# Side-chain chemistry in a minibinder for L-fucose mutarotase

The target is a bacterial L-fucose mutarotase.

Target sequence: MLINVDPLLSPDILSTLRSMGHGDRLVLSDANFPSYSHNSTLHRMDGLNINQAAKAILSVFPLDSFIAEPVLRMEIDGKPDEINEVHQDLINTVKNISGNNWKVGSIERQKFYAEAKKAFAVITTSDTRPYGCFIFIKGVLKPDGSVWIV

Starting binder sequence: HYFHHYRPGDLTHEDALRILRELEPIATPRYKPYVRRMMPIVEKDERERRAELGADGARVSEDVFDIYDSLVTAVERDIRKQRREDRRHRHHHQ

Predicted starting complex, target first:
Amino acid sequence: MLINVDPLLSPDILSTLRSMGHGDRLVLSDANFPSYSHNSTLHRMDGLNINQAAKAILSVFPLDSFIAEPVLRMEIDGKPDEINEVHQDLINTVKNISGNNWKVGSIERQKFYAEAKKAFAVITTSDTRPYGCFIFIKGVLKPDGSVWIV
Amino acid sequence: HYFHHYRPGDLTHEDALRILRELEPIATPRYKPYVRRMMPIVEKDERERRAELGADGARVSEDVFDIYDSLVTAVERDIRKQRREDRRHRHHHQ
């Protein structure tokens, strides 16, 4: 165990998160996402839902302030503005863990797949709720350990 | 052929802006906007540092150096990654 590190973050996940640079993208996916066909760097958070996984990840992951929307939800097909339960849970997790000023945007499903192929890694969960897929874009820390906000 | 490894304290605003202008045309579409956004950040740092420190304010502040260096590192890694992917695709398609 490490001081102030969520025990849900395995050594391999911690290594991946630490290795990501400014602007690198991380995919957090539901159980239905085709993770093995879209990225060669894959981690599994089996038995967890999006809420638990996102809380653990965001507790150590700085969001990028160079972009207006450093978190992207997968759009519901044909209903791009609609927010479902898993989307609302992720939006609430970002607010509670990362703060009130971090906006969650959206991305169309086929564009999401294209981004996932280019992402630094995919972390898959056991969440069965549909469209429960997200992209987090990594920011930068200041020397004092606080998140750099532009 | 990229000027991305300055020592802390050695980077001037003039050099930072020159390097960013050189990087923008060769950065991938993902990172071109980041390079563009970094330029006004460096310019603002210069105005503030010179207002506070006069002639001694020509060097990039510690905070701005750290984000500048992180960005340039990420841009260079991304360019190298794209070049490797381009070589792989050429071999597989020939």

Every structure described here, and every gain, loss or tie, is a computational estimate rather than a measurement.

## Binder helix 3 and the loop before it

In trial 1, with Asp63Glu, predicted binding to the target stays about level with that of the starting design. Binder Asp63, on helix 3, makes a backbone hydrogen bond with target Trp148. Glutamate gives up that bond, but lies against target Lys142 and forms a salt bridge with it, apparently an even trade. The starting design remains the parent, meaning the best design so far and the one on which each new mutation is made.

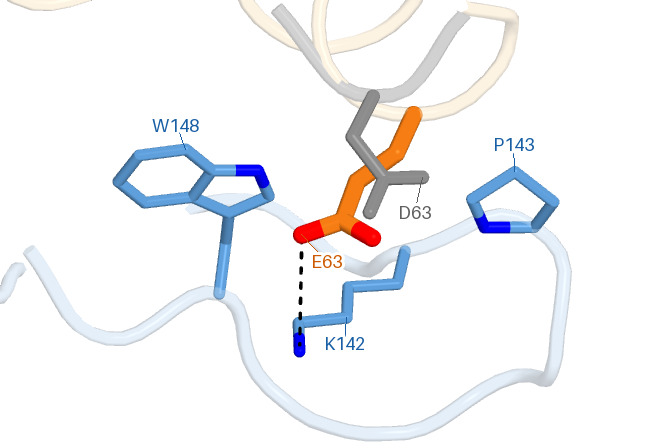
Asp63Glu, with the old side chain in gray, the new one in orange, and target Lys142, Pro143 and Trp148 in blue. Dashes in these pictures mark polar contacts in a single prediction; the text goes by what most predictions agree on, which may be fewer bonds.

The Arg59Tyr change of trial 2 is predicted to be roughly neutral for binding. Neither side chain at this binder loop position makes a lasting contact with the target. Elsewhere, binder Arg37 gains contact with target Val150, while binder Asp66 and Ser70 lose touch with target Pro143 and Val140, respectively. These shifts bring no net benefit, and Arg59 stays.

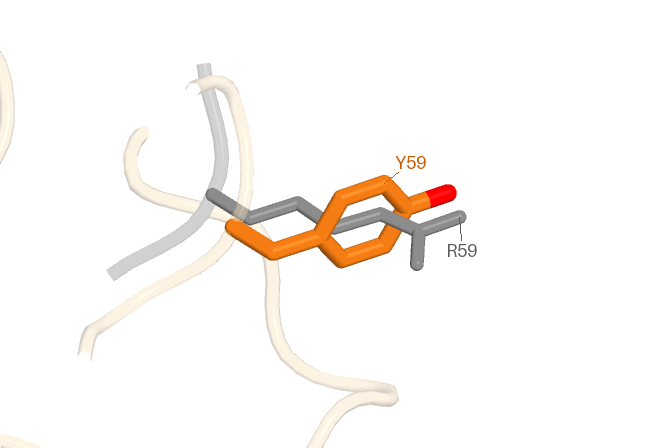
Arg59Tyr on the binder, with no target residue near enough to be drawn.

## The target surface from Phe66 to Pro143

According to the prediction for trial 3, Arg37Met makes the binder worse at holding the target. In the parent, Arg37 on helix 2 rests against target Phe66. The methionine variant cannot be placed on the target with confidence, so it has no contacts to compare. Methionine keeps a long, flexible chain but lacks charge and hydrogen-bond donors, which suggests that nonpolar contact is only part of what this position supplies.

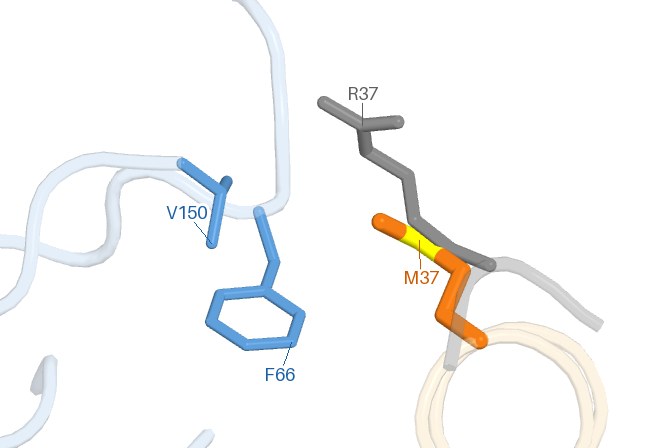
Binder mutation Arg37Met beside target Phe66 and Val150.

When Asp63Trp/Ser70Met is modeled in trial 4, the complex is strongly destabilized. Both positions lie on helix 3, where the parent's Asp63 has its backbone hydrogen bond with target Trp148 and its Ser70 touches target Val140. No reliable arrangement emerges for the variant. Added bulk and the loss of the acid are both plausible causes, and the blame cannot be assigned to either mutation alone.

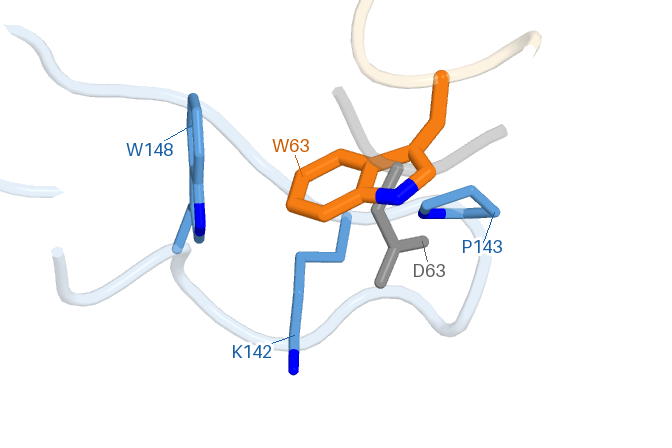
Binder mutation Asp63Trp with target Lys142, Pro143 and Trp148.

Given Asp66Ala, in trial 5, predicted binding rises sharply. Binder Asp66, on helix 3, lies against target Pro143, and alanine keeps that contact. A proline ring offers a carboxylate neither a positive charge nor a hydrogen-bond donor, so the aspartate probably pays for shedding water and receives little in return. A methyl group covers the ring without that cost, and alanine also favors a helix.

Elsewhere, binder Arg37 now reaches target Val150, and binder Lys81 forms a hydrogen bond to the backbone of target Lys118. The Asp66Ala variant becomes the parent.

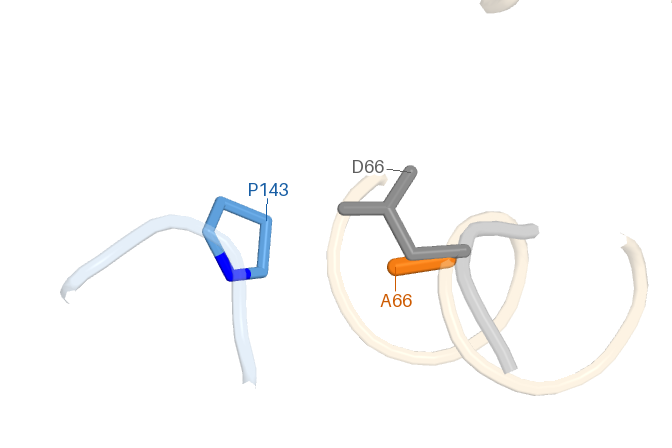
Binder mutation Asp66Ala next to target Pro143.

## Binder helix 2 against target Phe66

The Ile41Phe change of trial 6 hurts predicted binding. Binder Ile41, on helix 2, sits against target Phe66 and Val150. Phenylalanine touches the same residues, but neighboring binder Arg37 loses its contact with Val150. An aromatic ring might seem a natural partner for this nonpolar patch, yet its larger, flatter shape appears to fit less well than branched isoleucine. Ile41 is retained.

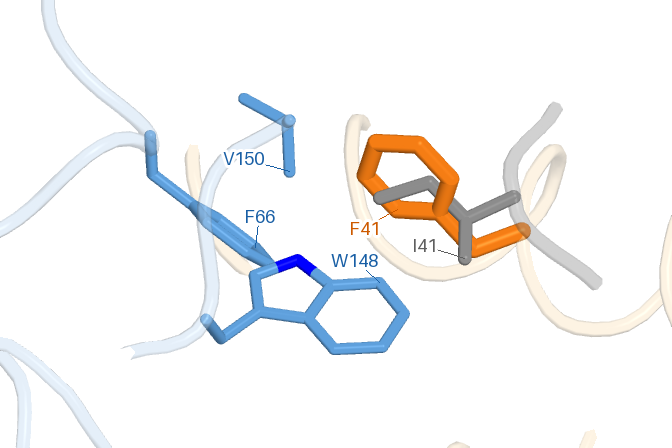
Binder mutation Ile41Phe among target Phe66, Trp148 and Val150.

In trial 7, the prediction is that Arg37Lys makes the binder better at holding the target. Arginine touches target Phe66 and Val150, whereas lysine leaves Val150, stays against Phe66 and adds a hydrogen bond to the Phe66 backbone. Lysine seems to do two jobs, with its carbon chain providing nonpolar contact and its amino group donating to a carbonyl. The gain comes even though binder Lys81 loses its bond to the backbone of target Lys118. Arg37Lys joins Asp66Ala in the parent.

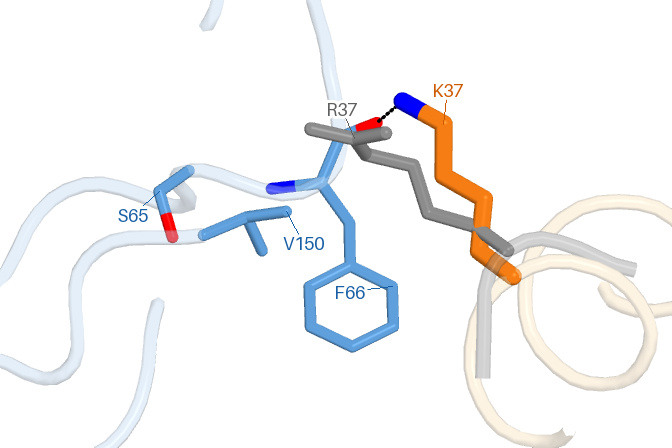
Binder mutation Arg37Lys with target Ser65, Phe66 and Val150.

Modeling Lys37Glu, in trial 8, gives a much less stable complex. Glutamate still touches target Phe66, but its carboxylate cannot donate the hydrogen bond to that residue's backbone. Helix 3 loosens too: binder Asp63 loses its backbone bond with target Trp148, binder Ser70 leaves target Val140, and binder Ala74 leaves target His22. Taken together, the variants at position 37 suggest a preference for a positive, hydrogen-bond-donating tip, with lysine placing it better than arginine. Lys37 stays.

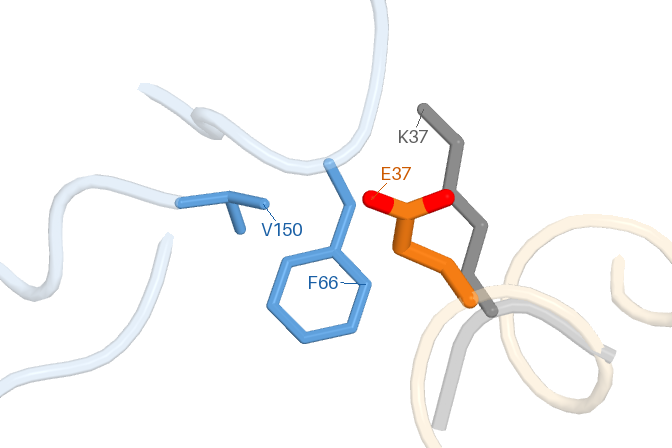
Binder mutation Lys37Glu beside target Phe66 and Val150.

## The target loops bearing His22, Val140 and Trp148

The affinity of the Tyr31His/Ile67Tyr variant, trial 9, is expected to sink far below the parent's. Binder Tyr31, on helix 2, forms a hydrogen bond to the backbone of target His22, while binder Ile67, on helix 3, nestles among target Phe66, Val140 and Trp148. The variant has no dependable placement on the target. Histidine may be too short to keep the bond, or tyrosine too large and polar for the space that isoleucine fills; the trial does not separate these possibilities.

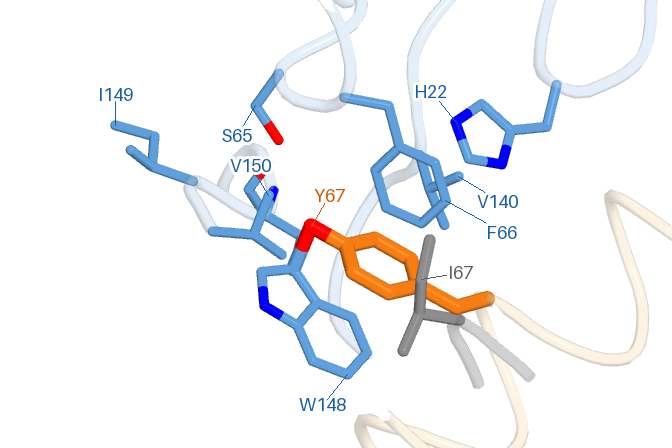
Binder mutation Ile67Tyr with target residues including His22, Phe66, Val140 and Trp148.

With Asp63Leu, in trial 10, computed binding drops steeply. In the current parent, Asp63 lies against target Lys142 and has its backbone hydrogen bond with target Trp148. Leucine instead settles against target Val140 and Trp148, and the binder shifts position. New contacts appear from binder Met38, Arg59 and Val64 to target Phe66, Pro143 and Trp148, respectively.

However, binder Tyr31 and Lys37 lose their hydrogen bonds to the target backbone, and binder Ala66 comes off Pro143. Since glutamate is tolerated at position 63, an acid near Lys142 may help keep the binder in register, a role that new nonpolar contacts do not appear to replace. The parent keeps Asp63.

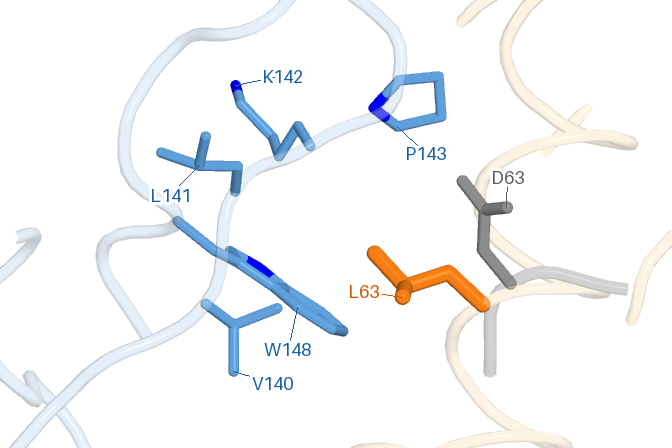
Asp63Leu, with the old binder laid onto the new pose, near target Val140, Leu141, Lys142, Pro143 and Trp148.

The Ser70Ala/Ile79Arg change of trial 11 is predicted to help binding. Both positions are on binder helix 3. Alanine keeps serine's contact with target Val140 while dropping a hydroxyl, which should suit a nonpolar partner. Position 79 has no persistent contact with the target as either isoleucine or arginine, though it could act through the binder's own stability or charge. Neither mutation is tested alone, so the credit belongs to the pair, and both pass into the parent.

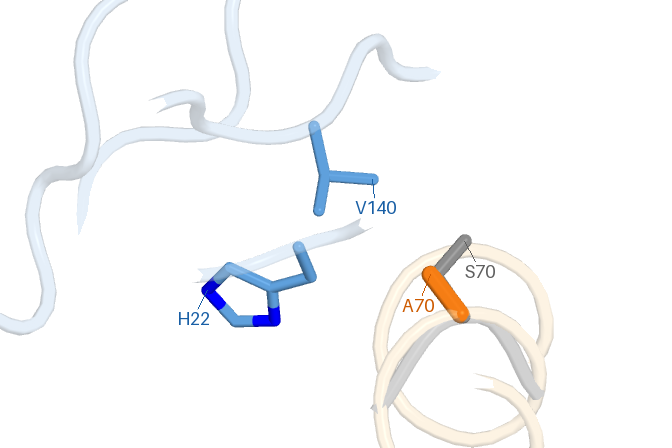
Binder mutation Ser70Ala with target His22 and Val140.

## Around target Glu115 and Pro143

According to the prediction for trial 12, Arg30Glu/Ala66Lys makes the binder far worse at holding the target. Binder Arg30, in a loop, forms a salt bridge with target Glu115. It also lies against target Arg25 and near target Lys118, both positive like itself. Binder Ala66 covers target Pro143.

The variant's position on the target is too uncertain to show new contacts. Glutamate could relieve the repulsion from the basic residues, but would face a like charge in Glu115, while lysine brings charge back beside the proline and adds bulk. Either or both could be responsible, and neither is kept.

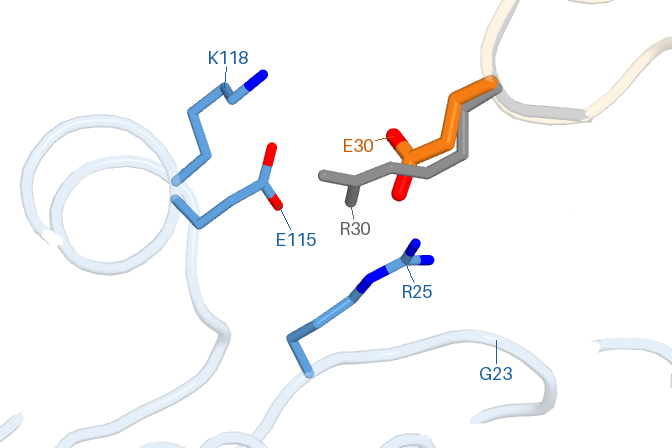
Arg30Glu, with the variant laid onto the earlier design's pose, near target Gly23, Arg25, Glu115 and Lys118.

## The nonpolar patch around target Phe66 and Trp148

When Ile41Lys is modeled in trial 13, the complex is greatly destabilized. The parent's Ile41 now touches target Phe66, Trp148 and Val150, and with lysine no trustworthy binding arrangement is found. The likely cost is putting a charge on a nonpolar patch while removing a well-fitting branched chain. Lysine is favored one helical turn away, at position 37, which shows how local these preferences can be. Ile41 stays.

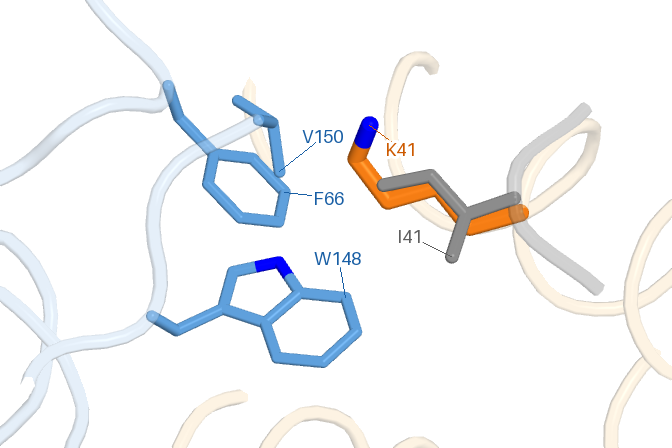
Binder mutation Ile41Lys among target Phe66, Trp148 and Val150.

In trial 14, the Leu71Val variant's predicted affinity stays about level with the parent's. Binder Leu71, on helix 3, only grazes target His22. Valine contacts target Phe66, as does binder Met38 in this variant. In exchange, binder Lys37 and Arg77 lose their hydrogen bonds to the backbones of target Phe66 and Ser19, respectively, and binder Ile41 leaves target Val150. Gains and losses seem to cancel, and the parent is unchanged.

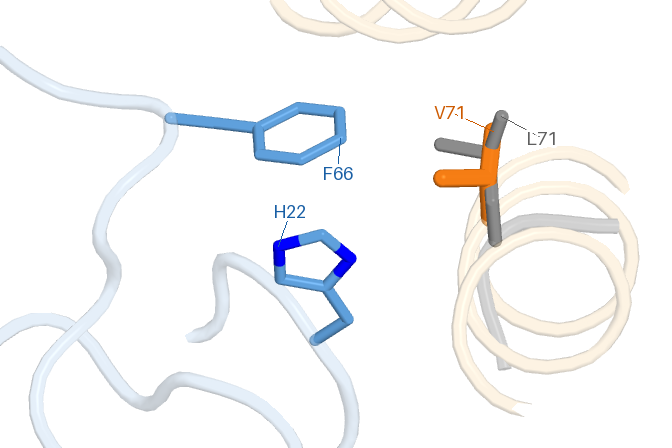
Binder mutation Leu71Val near target His22 and Phe66.

Given Ala66Val/Ile67Leu, in trial 15, modeled binding holds roughly steady. On binder helix 3, valine covers target Pro143 as alanine does, and leucine keeps isoleucine's contacts with target Phe66, Val140 and Trp148. Binder Glu62 comes to rest against Pro143 and binder Asp63 against Trp148, while binder Ile41 loses touch with Trp148. The pair preserves nonpolar character, which probably explains why it is tolerated, but it is not carried forward.

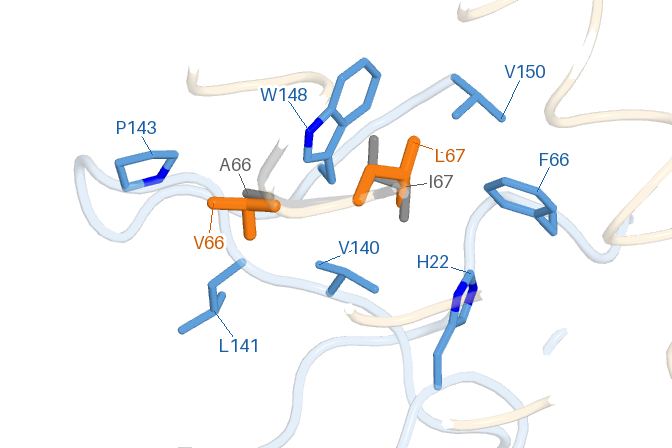
Binder mutations Ala66Val/Ile67Leu with target residues including Phe66, Val140, Pro143 and Trp148.

## The interface as a whole

The best design of the series is that of trial 11. It differs from the start by Arg37Lys/Asp66Ala/Ser70Ala/Ile79Arg and is predicted to bind far better, with a confidently modeled interface.

Final binder sequence: HYFHHYRPGDLTHEDALRILRELEPIATPRYKPYVRKMMPIVEKDERERRAELGADGARVSEDVFAIYDALVTAVERDRRKQRREDRRHRHHHQ

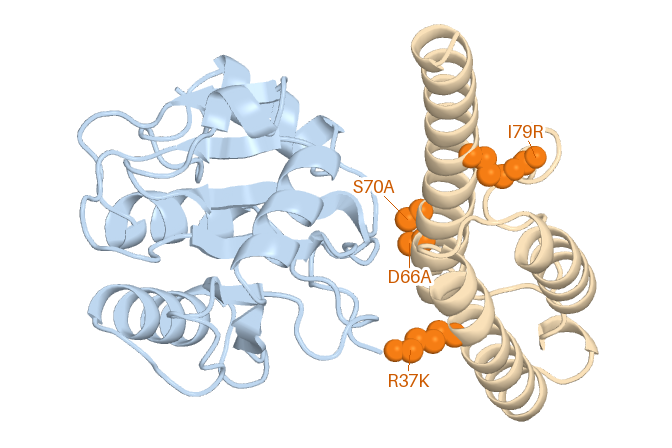
The whole final complex, with the target in pale blue, the binder in pale orange and the side chains that differ from the start as orange spheres.

The predictions favor a binder that covers the target's Phe66, Val140, Trp148 and Val150 with medium-sized aliphatic side chains. Isoleucine is preferred at binder position 41 and also serves at 67. Small nonpolar residues suit the flanks: alanine at binder position 66, against target Pro143, gives the largest predicted gain, and alanine at 70, against target Val140, belongs to a favorable pair. Valine at 66 and leucine at 67 are tolerated together.

Around this center, the predictions favor specific polar groups: lysine at binder position 37, bonding to the backbone of target Phe66, and an acid at 63, which in the best design forms a salt bridge with target Lys142. That design also pairs binder Arg30 with target Glu115, bonds binder Tyr31 and Arg77 to the backbones of target His22 and Ser19, and lays binder Tyr34 across the target's His22 and Phe66 loops with a hydrogen bond to target Asp64. No trial isolates the worth of these additional contacts.

The predictions disfavor an aromatic ring or lysine at binder position 41, methionine or an acid at 37, leucine at 63, and aspartate against target Pro143. Bulky replacements at 63, 67 and 70, histidine at 31, glutamate at 30 and lysine at 66 also call for caution, although the evidence against them comes only from paired mutations.